# Side-chain recognition between a nanobody and a DUF6876 protein

A tryptophan, bearing the largest aromatic side chain of any amino acid, sits in a helix of the target, a DUF6876 family protein from Flavobacterium. A nanobody is modelled against the surrounding surface. All structures and binding effects described here are computed, and none is measured.

Target sequence: MGTQVLSANDSLKGYHGGEKIFINPTTKIQYTEGIREIAIKSESFWFLDIIASYQKELRNESFQAWKLEREYSYSLVNDIKVVGQRKSCFNIVCEDGNDKVLINQHLIFSDFPFDEYIVWSIDGIIILPAEY

Starting nanobody: QVQLVESGGGLVQAGGSLRLSCAASGRTISTYSMAWFRQAPGKEREFVAAVYYKGNTFYADSVKGRFTISRDNAKNTVFLQMNSLKPEDTAVYYCAAVPMPAVTSRPGFWAYWGQGTQVTVSS

Modelled complex:
């Protein structure tokens, strides 16, 4: 029996995609309507701000795969790793299109309601993978 | 725009206590996560403590049990109570803020910074 992972990517009921692109006036990061809906629903605009904070460093990476992933505790039962409690800390990982880790940042705490959230940056626009 | 001003630093003997204050202006801090960082000469700025906007607190291992962060949203102020001070606590202490429901020890995450206040702990 696997553990059910609550994905923010699966949280948009009735979403059909839009063509609107939004811009944060301070960071200038661009994002789609789907990204905006999740950021509002889950109070996760801070995740976009973290992504924006790396864009100078990542200026030569036209494709970026970002993952916000909750940490879990583990225990061993008969030498089998058993997932314990959901922690309130997370890892933020950015990879390029070739599985190379570009950024790995630990979050000490967030009350983000999901266990994972995957977004892509393509030519400076943050999108949901399903929008590609 | 948030401006942060630290106060309460000074010279104190080892084993002593100090209370730092960080007064915020420009906006209320009720929706901000707040933190204290410190920087000793020749070292990188390091995380000391944070308080999430809903009240949860977090501490670097080196200060757990000795330092207490708190916030008073009505006074728009954050405090750092420092007890059992050691010479290695000597540093400039900086208040930081971010309008976000997340906490990290990465200095680049924090949007607003104060000018710092010197704490010197003599042996």
């Amino acid at each position: 029996m696997g553990t059910q992972v609550l994905s923010a990517n699966d949280s948009l009921k009735g979403y059909h995609g839009g063509e609107k692109i939004f811009i944060n006036p301070t960071t200038k990061i661009q994002y789609t309507e789907g990204i905006r809906e999740i950021a509002i629903k889950s109070e996760s605009f801070w995740f976009l701000d973290i992504i924006a904070s790396y864009q100078k460093e990542l200026r030569n990476e036209s494709f970026q795969a970002w993952k916000l992933e909750r940490e879990y505790s583990y225990s061993l039962v008969n030498d089998i790793k058993v997932v314990g409690q959901r922690k309130s800390c997370f890892n933020i990982v950015c990879e390029d299109g070739n599985d190379k880790v570009l950024i790995n940042q630990h979050l000490i705490f967030s009350d983000f309601p999901f266990d994972e959230y995957i977004v892509w940056s393509i030519d400076g626009i943050i999108i949901l993978p399903a929008e590609y | 725009q948030v401006q942060l001003v630290e106060s309460g630093g000074g010279l104190v003997q080892a084993g002593g206590s100090l209370r730092l204050s960080c007064a915020a202006s420009g906006r209320t801090i009720s929706t901000y996560s707040m933190a204290w960082f410190r920087q000793a000469p020749g070292k990188e700025r390091e995380f000391v403590a944070a308080v999430y906007y809903k009240g949860n607190t977090f501490y670097a291992d080196s200060v757990k049990g000795r330092f207490t962060i708190s916030r008073d949203n009505a006074k728009n102020t954050v405090f750092l109570q420092m007890n059992s001070l050691k010479p290695e606590d000597t540093a400039v202490y900086y208040c930081a803020a971010v309008p976000m429901p997340a906490v990290t020890s990465r200095p680049g995450f924090w949007a607003y910074w104060g000018q710092g206040t010197q704490v010197t702990v003599s042996s």

Numbering is sequential along each chain and follows no antibody scheme. The binder's CDR3 lies across the target's helical Trp46, Ile50, Ser53 and Tyr54, and pairs backbone to backbone with a loop at Ile108 and Phe109. CDR2 meets the same loop and its Asp111. Every replacement is in the binder, and each variant is compared with the baseline, the best design so far.

## 1. F58K and F109Y

The F58K, F109Y variant is predicted to bind far worse and is dropped. In the baseline, the binder's Phe58 rests on target Ile108 and Phe109, while its own Phe109 touches target Ile50. Both replacements bring polar groups to nonpolar contacts, a plausible cost, but the variant cannot be placed reliably enough to tell.

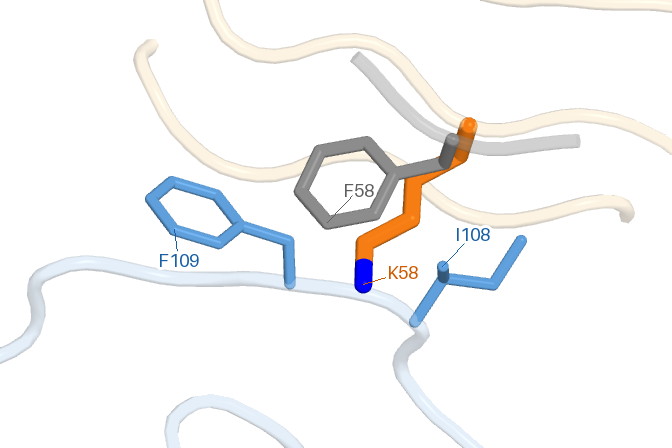
F58K beside target Ile108 and Phe109, with the old side chain gray, the new one orange and target residues blue. Here and below, any dashes link polar atoms that lie close in one sampled model; the text counts only contacts that most of the models share.

## 2. Y52G and R106A

The binder receives Y52G and R106A, and the predicted outcome is a decline. Its Tyr52 had covered target Phe109 and hydrogen-bonded to Asp111, while its Arg106 had bonded to target Ser53 and Tyr54. Glycine and alanine cannot supply these side-chain bonds, and no dependable model of the complex emerges.

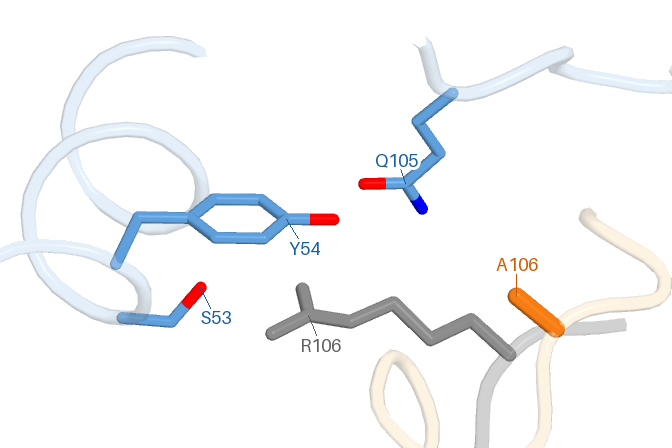
R106A beside target Ser53, Tyr54 and Gln105.

## 3. M100L and P101R

With M100L and P101R, predicted binding improves. The binder's Leu100 takes over methionine's packing against target Trp46 and Asp49. Its Arg101 trades proline's contact with Trp46 for a salt bridge to target Glu43. The new charge pairing may help, although neither replacement is tested alone. Both enter the baseline.

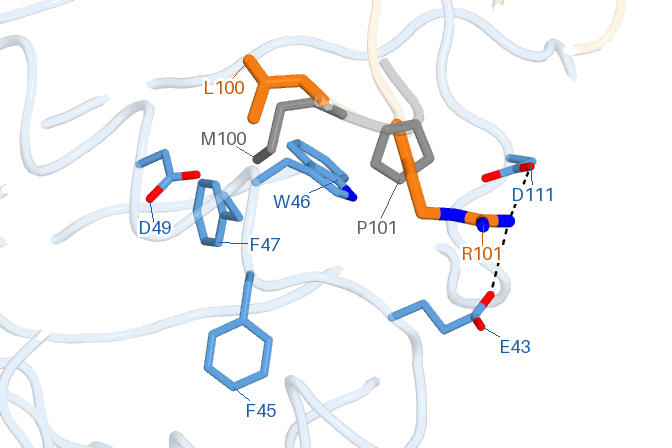
M100L and P101R among target Glu43, Trp46, Asp49 and Asp111.

## 4. Y52W and L100Y

The Y52W, L100Y variant shows no real gain or loss in predicted binding and is not retained. Binder Tyr100 keeps leucine's packing and adds a hydrogen bond to target Asp49. Binder Trp52 still covers target Phe109 but lacks tyrosine's bond to Asp111. The binder also loses the Lys54 salt bridge to Asp111 and Val103's packing on target Phe109, so gains and losses may cancel.

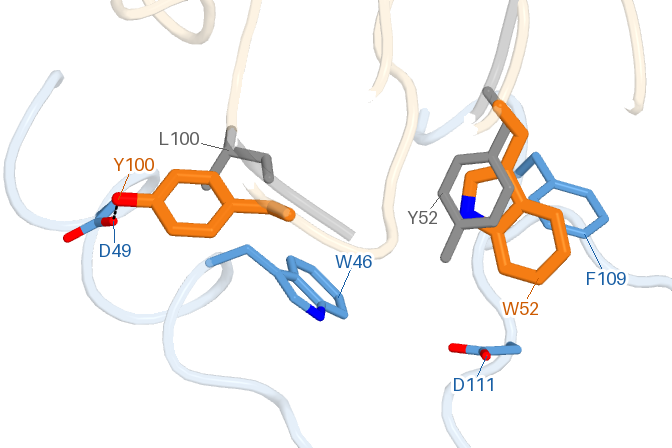
Y52W and L100Y with target Trp46, Asp49, Phe109 and Asp111.

## 5. Y52M and G108D

Next come Y52M and G108D, and the predicted outcome is a steep decline. Binder Met52 touches target Phe109 but loses Asp111, and binder Val103 no longer packs on that phenylalanine. New hydrogen bonds from binder Tyr53 and Arg106 to target Asp111 and Gln105, respectively, apparently do not compensate. Binder position 108 has no lasting contact before or after, though removing a glycine could strain CDR3.

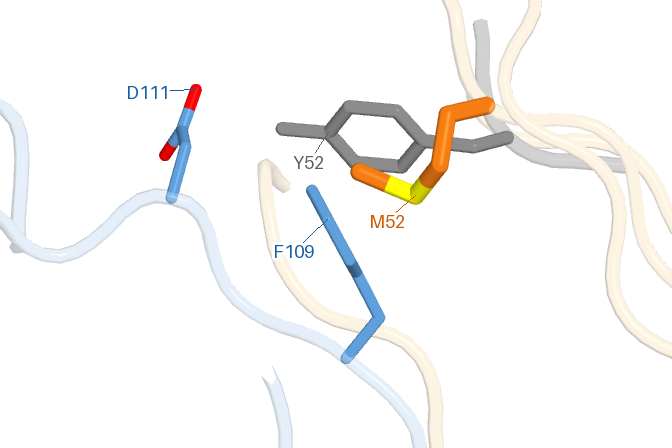
Y52M beside target Phe109 and Asp111.

## 6. V103Y and F109L

For V103Y with F109L, predicted binding worsens sharply, and the bound arrangement is uncertain. Binder Val103 had both packed against and paired its backbone with target Ile108 and Phe109, a close fit that tyrosine may crowd. Leucine also removes the ring of binder Phe109, which in this baseline spans target Ile50, Ser53, Tyr54 and Gln105.

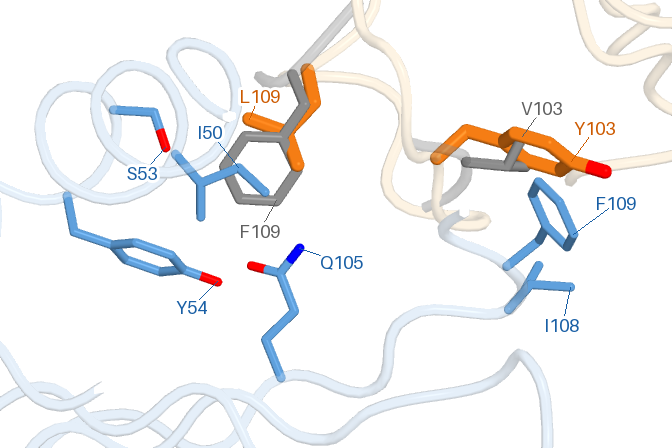
V103Y and F109L among target Ile50, Tyr54, Ile108 and Phe109.

## 7. F58Y and S105D

The F58Y, S105D variant is discarded, with much weaker predicted binding. Binder Phe58 had leaned on target Ile108, which binder Ser105 only grazed. A hydroxyl and a carboxylate would be costly to bury near this hydrocarbon side chain, but without a trustworthy model that remains conjecture.

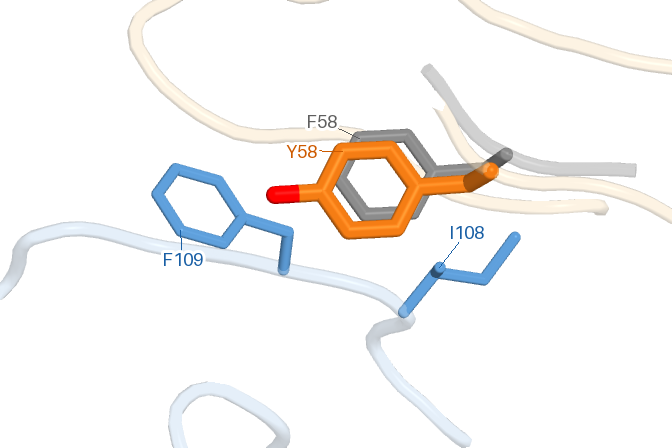
F58Y beside target Ile108 and Phe109.

## 8. K54T and A102T

The replacements are K54T and A102T, and the predicted outcome is a large loss. Threonine cannot reproduce the salt bridge from binder Lys54 to target Asp111. At binder position 102, it adds bulk and polarity where alanine's methyl group had nestled against target Trp46 and Leu107. Either could matter, and the variant finds no convincing placement.

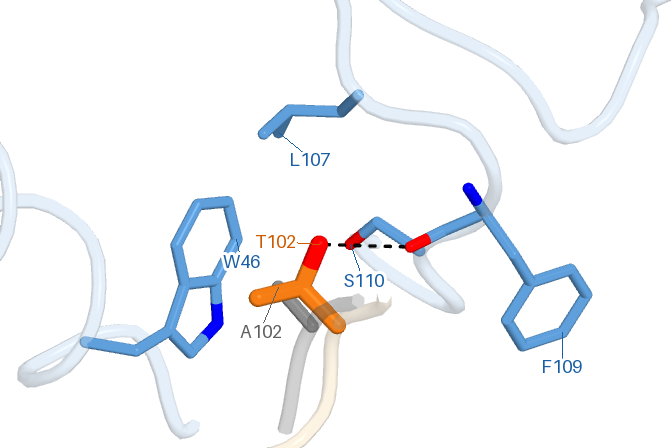
A102T among target Trp46, Leu107, Phe109 and Ser110.

## 9. Y52I and R101N

With Y52I and R101N, predicted binding worsens. Binder Ile52 keeps contact with target Phe109 but cannot hydrogen-bond to Asp111. Binder Asn101 exchanges the salt bridge with target Glu43 for hydrogen bonds to Trp46 and Asp111, while binder Ala102 loses target Leu107. The new bonds seem not to repay these losses.

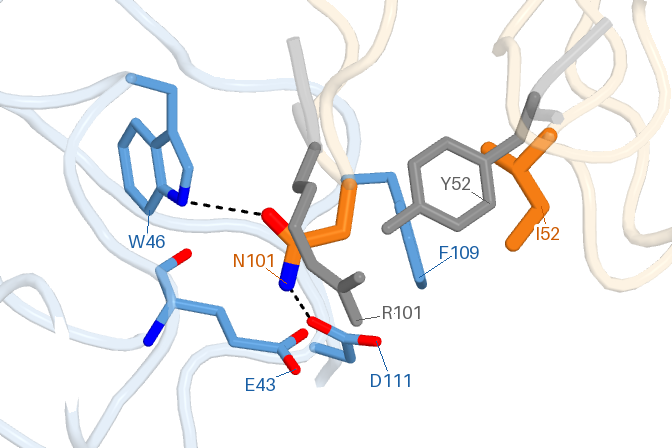
Y52I and R101N with target Glu43, Trp46, Phe109 and Asp111.

## 10. K54D and R106V

The K54D, R106V variant is predicted to bind far worse and is set aside. Aspartate puts a negative charge where binder Lys54 had paired with target Asp111, so repulsion is plausible. Valine also shortens the binder side chain that had rested on target Tyr54. No reliable structure is available to separate these effects.

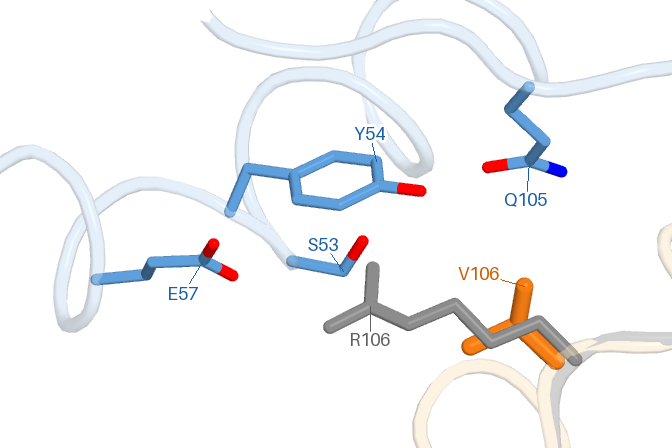
R106V, laid onto the baseline's pose, near target Ser53, Tyr54 and Gln105.

## 11. F58R and G108A

The binder acquires F58R and G108A, and the predicted outcome is a decline. Its Arg58 preserves phenylalanine's packing on target Ile108 and Phe109 and adds a hydrogen bond to the Ile108 backbone. Its Ala108, like the glycine, stays clear of the target. The contacts do not explain the loss, which might reflect partial burial of a charge or a less flexible CDR3.

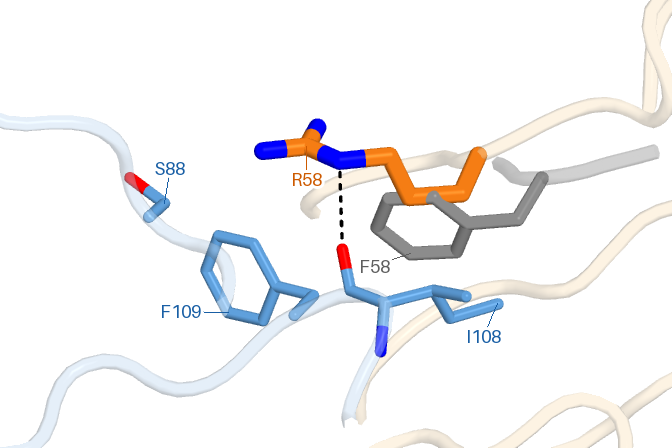
F58R near target Ser88, Ile108 and Phe109.

## 12. A102G and V103S

For A102G with V103S, predicted binding falls steeply, and the model leaves the binder's position unresolved. The pair strips away hydrocarbon that had met target Trp46, Leu107, Ile108 and Phe109. Backbone pairing remains chemically possible, but glycine and serine may hold an extended conformation less firmly than alanine and valine.

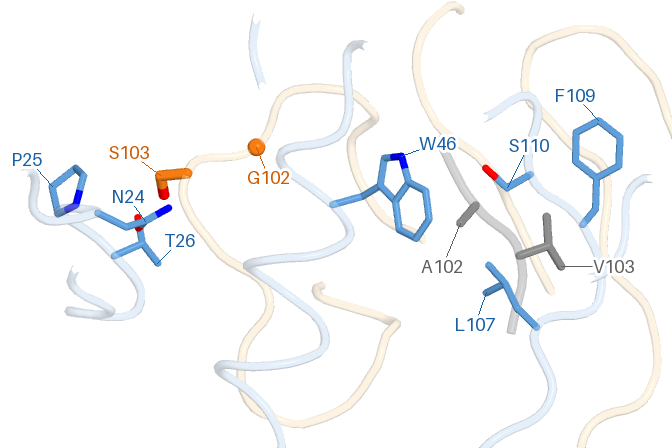
A102G and V103S, laid onto the baseline's pose, near target Trp46, Leu107 and Phe109.

## 13. S33N and P99N

The S33N, P99N variant is a keeper, predicted to bind far better, and becomes the baseline. Neither position, in CDR1 and CDR3 respectively, makes sustained contact with the target before or after. The visible gain is a hydrogen bond from the backbone of binder Arg101 to target Ser110. The effect is probably indirect: removing proline's ring constraint, or adding amides, may let CDR3 settle differently.

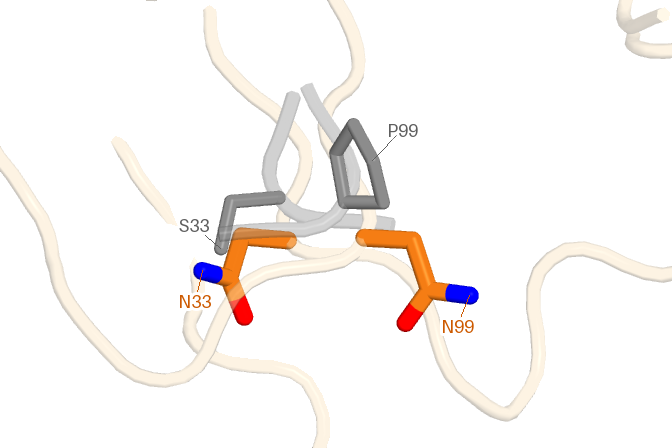
S33N and P99N, with no target residue close enough to be drawn.

## 14. R106H and F109H

Histidine enters twice, as R106H and F109H, and the predicted outcome is essentially no change. Binder His106 loses arginine's bond to target Ser53 and only brushes Tyr54. Binder His109 gives up packing on target Trp46 and Ile50, instead bonding to Ser53 and Gln105 and resting on Tyr54. Binder Arg101 also loses its bond to target Ser110. The new contacts may roughly balance the old, and the baseline stands.

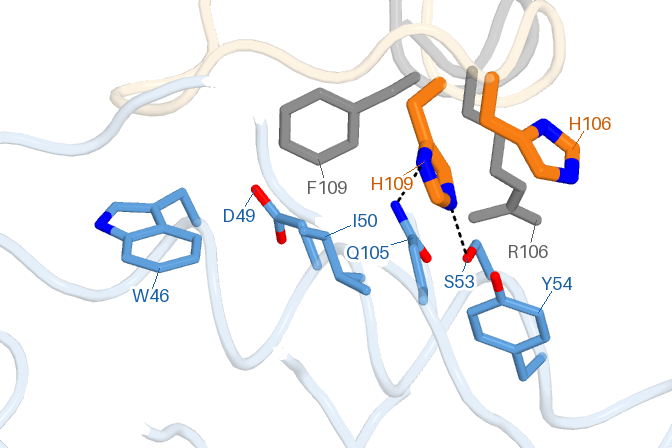
R106H and F109H among target Ile50, Ser53, Tyr54 and Gln105.

## 15. F58V and R106D

With F58V and R106D, predicted binding improves, and both are carried forward. Binder Val58 keeps target Ile108 but releases Phe109. Binder Asp106 leaves target Ser53 and Tyr54 and just skims Gln105, and binder Arg101 loses its bond to target Ser110. Meanwhile, binder Ser105 settles against target Ile108, and binder Phe109 against target Tyr54. The smaller side chains may let their neighbours fit more closely.

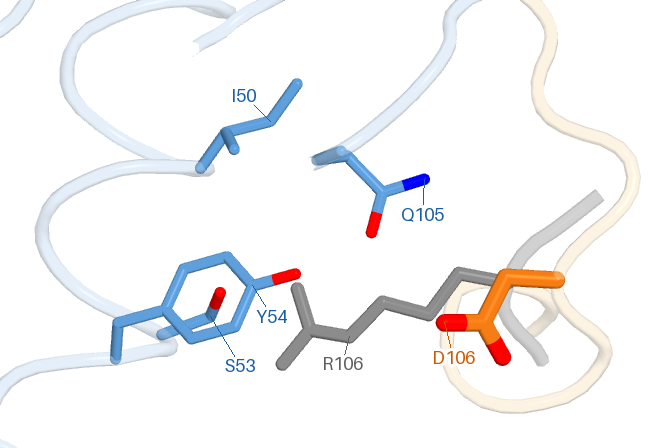
R106D near target Ile50, Ser53, Tyr54 and Gln105.

## 16. T104E and F109Y

The T104E, F109Y variant is dropped, being predicted to bind far worse. Binder Glu104 preserves threonine's hydrogen bond to target Gln105 and adds packing on Leu107. Binder Tyr109 bonds to target Tyr54 and Gln105 but loses phenylalanine's packing on Ile50 and Tyr54. Lost nonpolar contact and a charge beside leucine may outweigh the added hydrogen bonds.

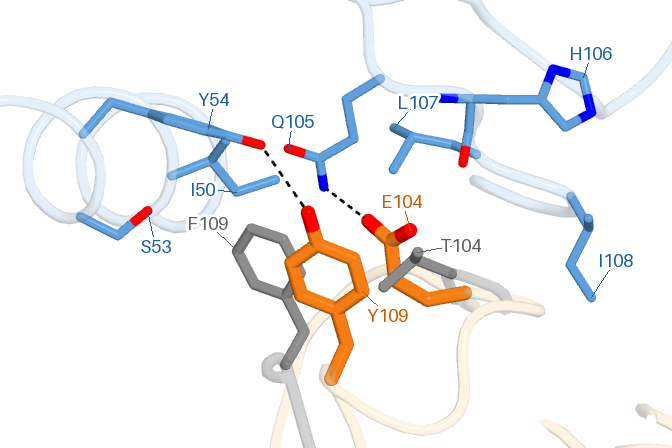
T104E and F109Y among target Ile50, Tyr54, Gln105 and Leu107.

## 17. K54H and A102S

The binder takes K54H and A102S, and the predicted outcome is a severe decline, with no credible bound arrangement. Histidine is shorter than lysine and mostly neutral, making it a poor partner for target Asp111. Serine brings a hydroxyl to alanine's nonpolar seat against target Trp46 and Leu107. Either may be responsible.

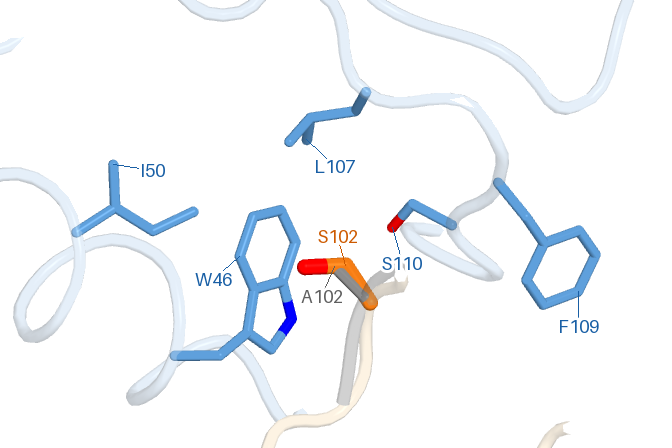
A102S among target Trp46, Ile50, Leu107 and Phe109.

## What the target asks of a binder

The best design is variant 15, which carries S33N, F58V, P99N, M100L, P101R and R106D. It has a confidently modelled interface and is predicted to bind far better than the starting nanobody.

Final nanobody: QVQLVESGGGLVQAGGSLRLSCAASGRTISTYNMAWFRQAPGKEREFVAAVYYKGNTVYADSVKGRFTISRDNAKNTVFLQMNSLKPEDTAVYYCAAVNLRAVTSDPGFWAYWGQGTQVTVSS

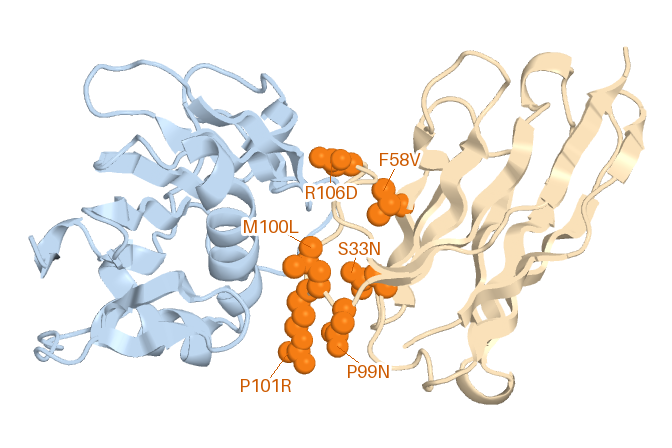
The final complex, with the target pale blue, the binder pale orange and side chains that differ from the start as orange spheres.

The predictions favor a compact, nonpolar core in CDR3. Binder Ala102 fits against target Trp46 and Leu107, and binder Val103 packs on and pairs with target Ile108 and Phe109. Binder Leu100 and Arg101 also cover Trp46, the arginine's earlier salt bridge to Glu43 being absent from the final model. Binder Phe109 lies against target Ile50, Tyr54 and Gln105, and binder Thr104 bonds to that glutamine.

At the target's loop, the predictions favor nonpolar cover for Ile108 from binder Phe47 and Val58. Target Asp111 is best served by a positive charge, binder Lys54, and an aromatic hydrogen-bond donor, binder Tyr52. Away from the interface, the asparagines at binder positions 33 and 99 are favored as a pair, while position 106 does not need its arginine.

Since every replacement came with a partner, the cautions are inferences. The predictions argue against altering binder Lys54, Ala102, Val103 or Gly108, and against a nonaromatic residue at 52. They also disfavor lysine, arginine or tyrosine at 58, and tyrosine or leucine at 109, where histidine is tolerated alongside R106H. At this site, an extra hydrogen bond is no assurance of better predicted binding.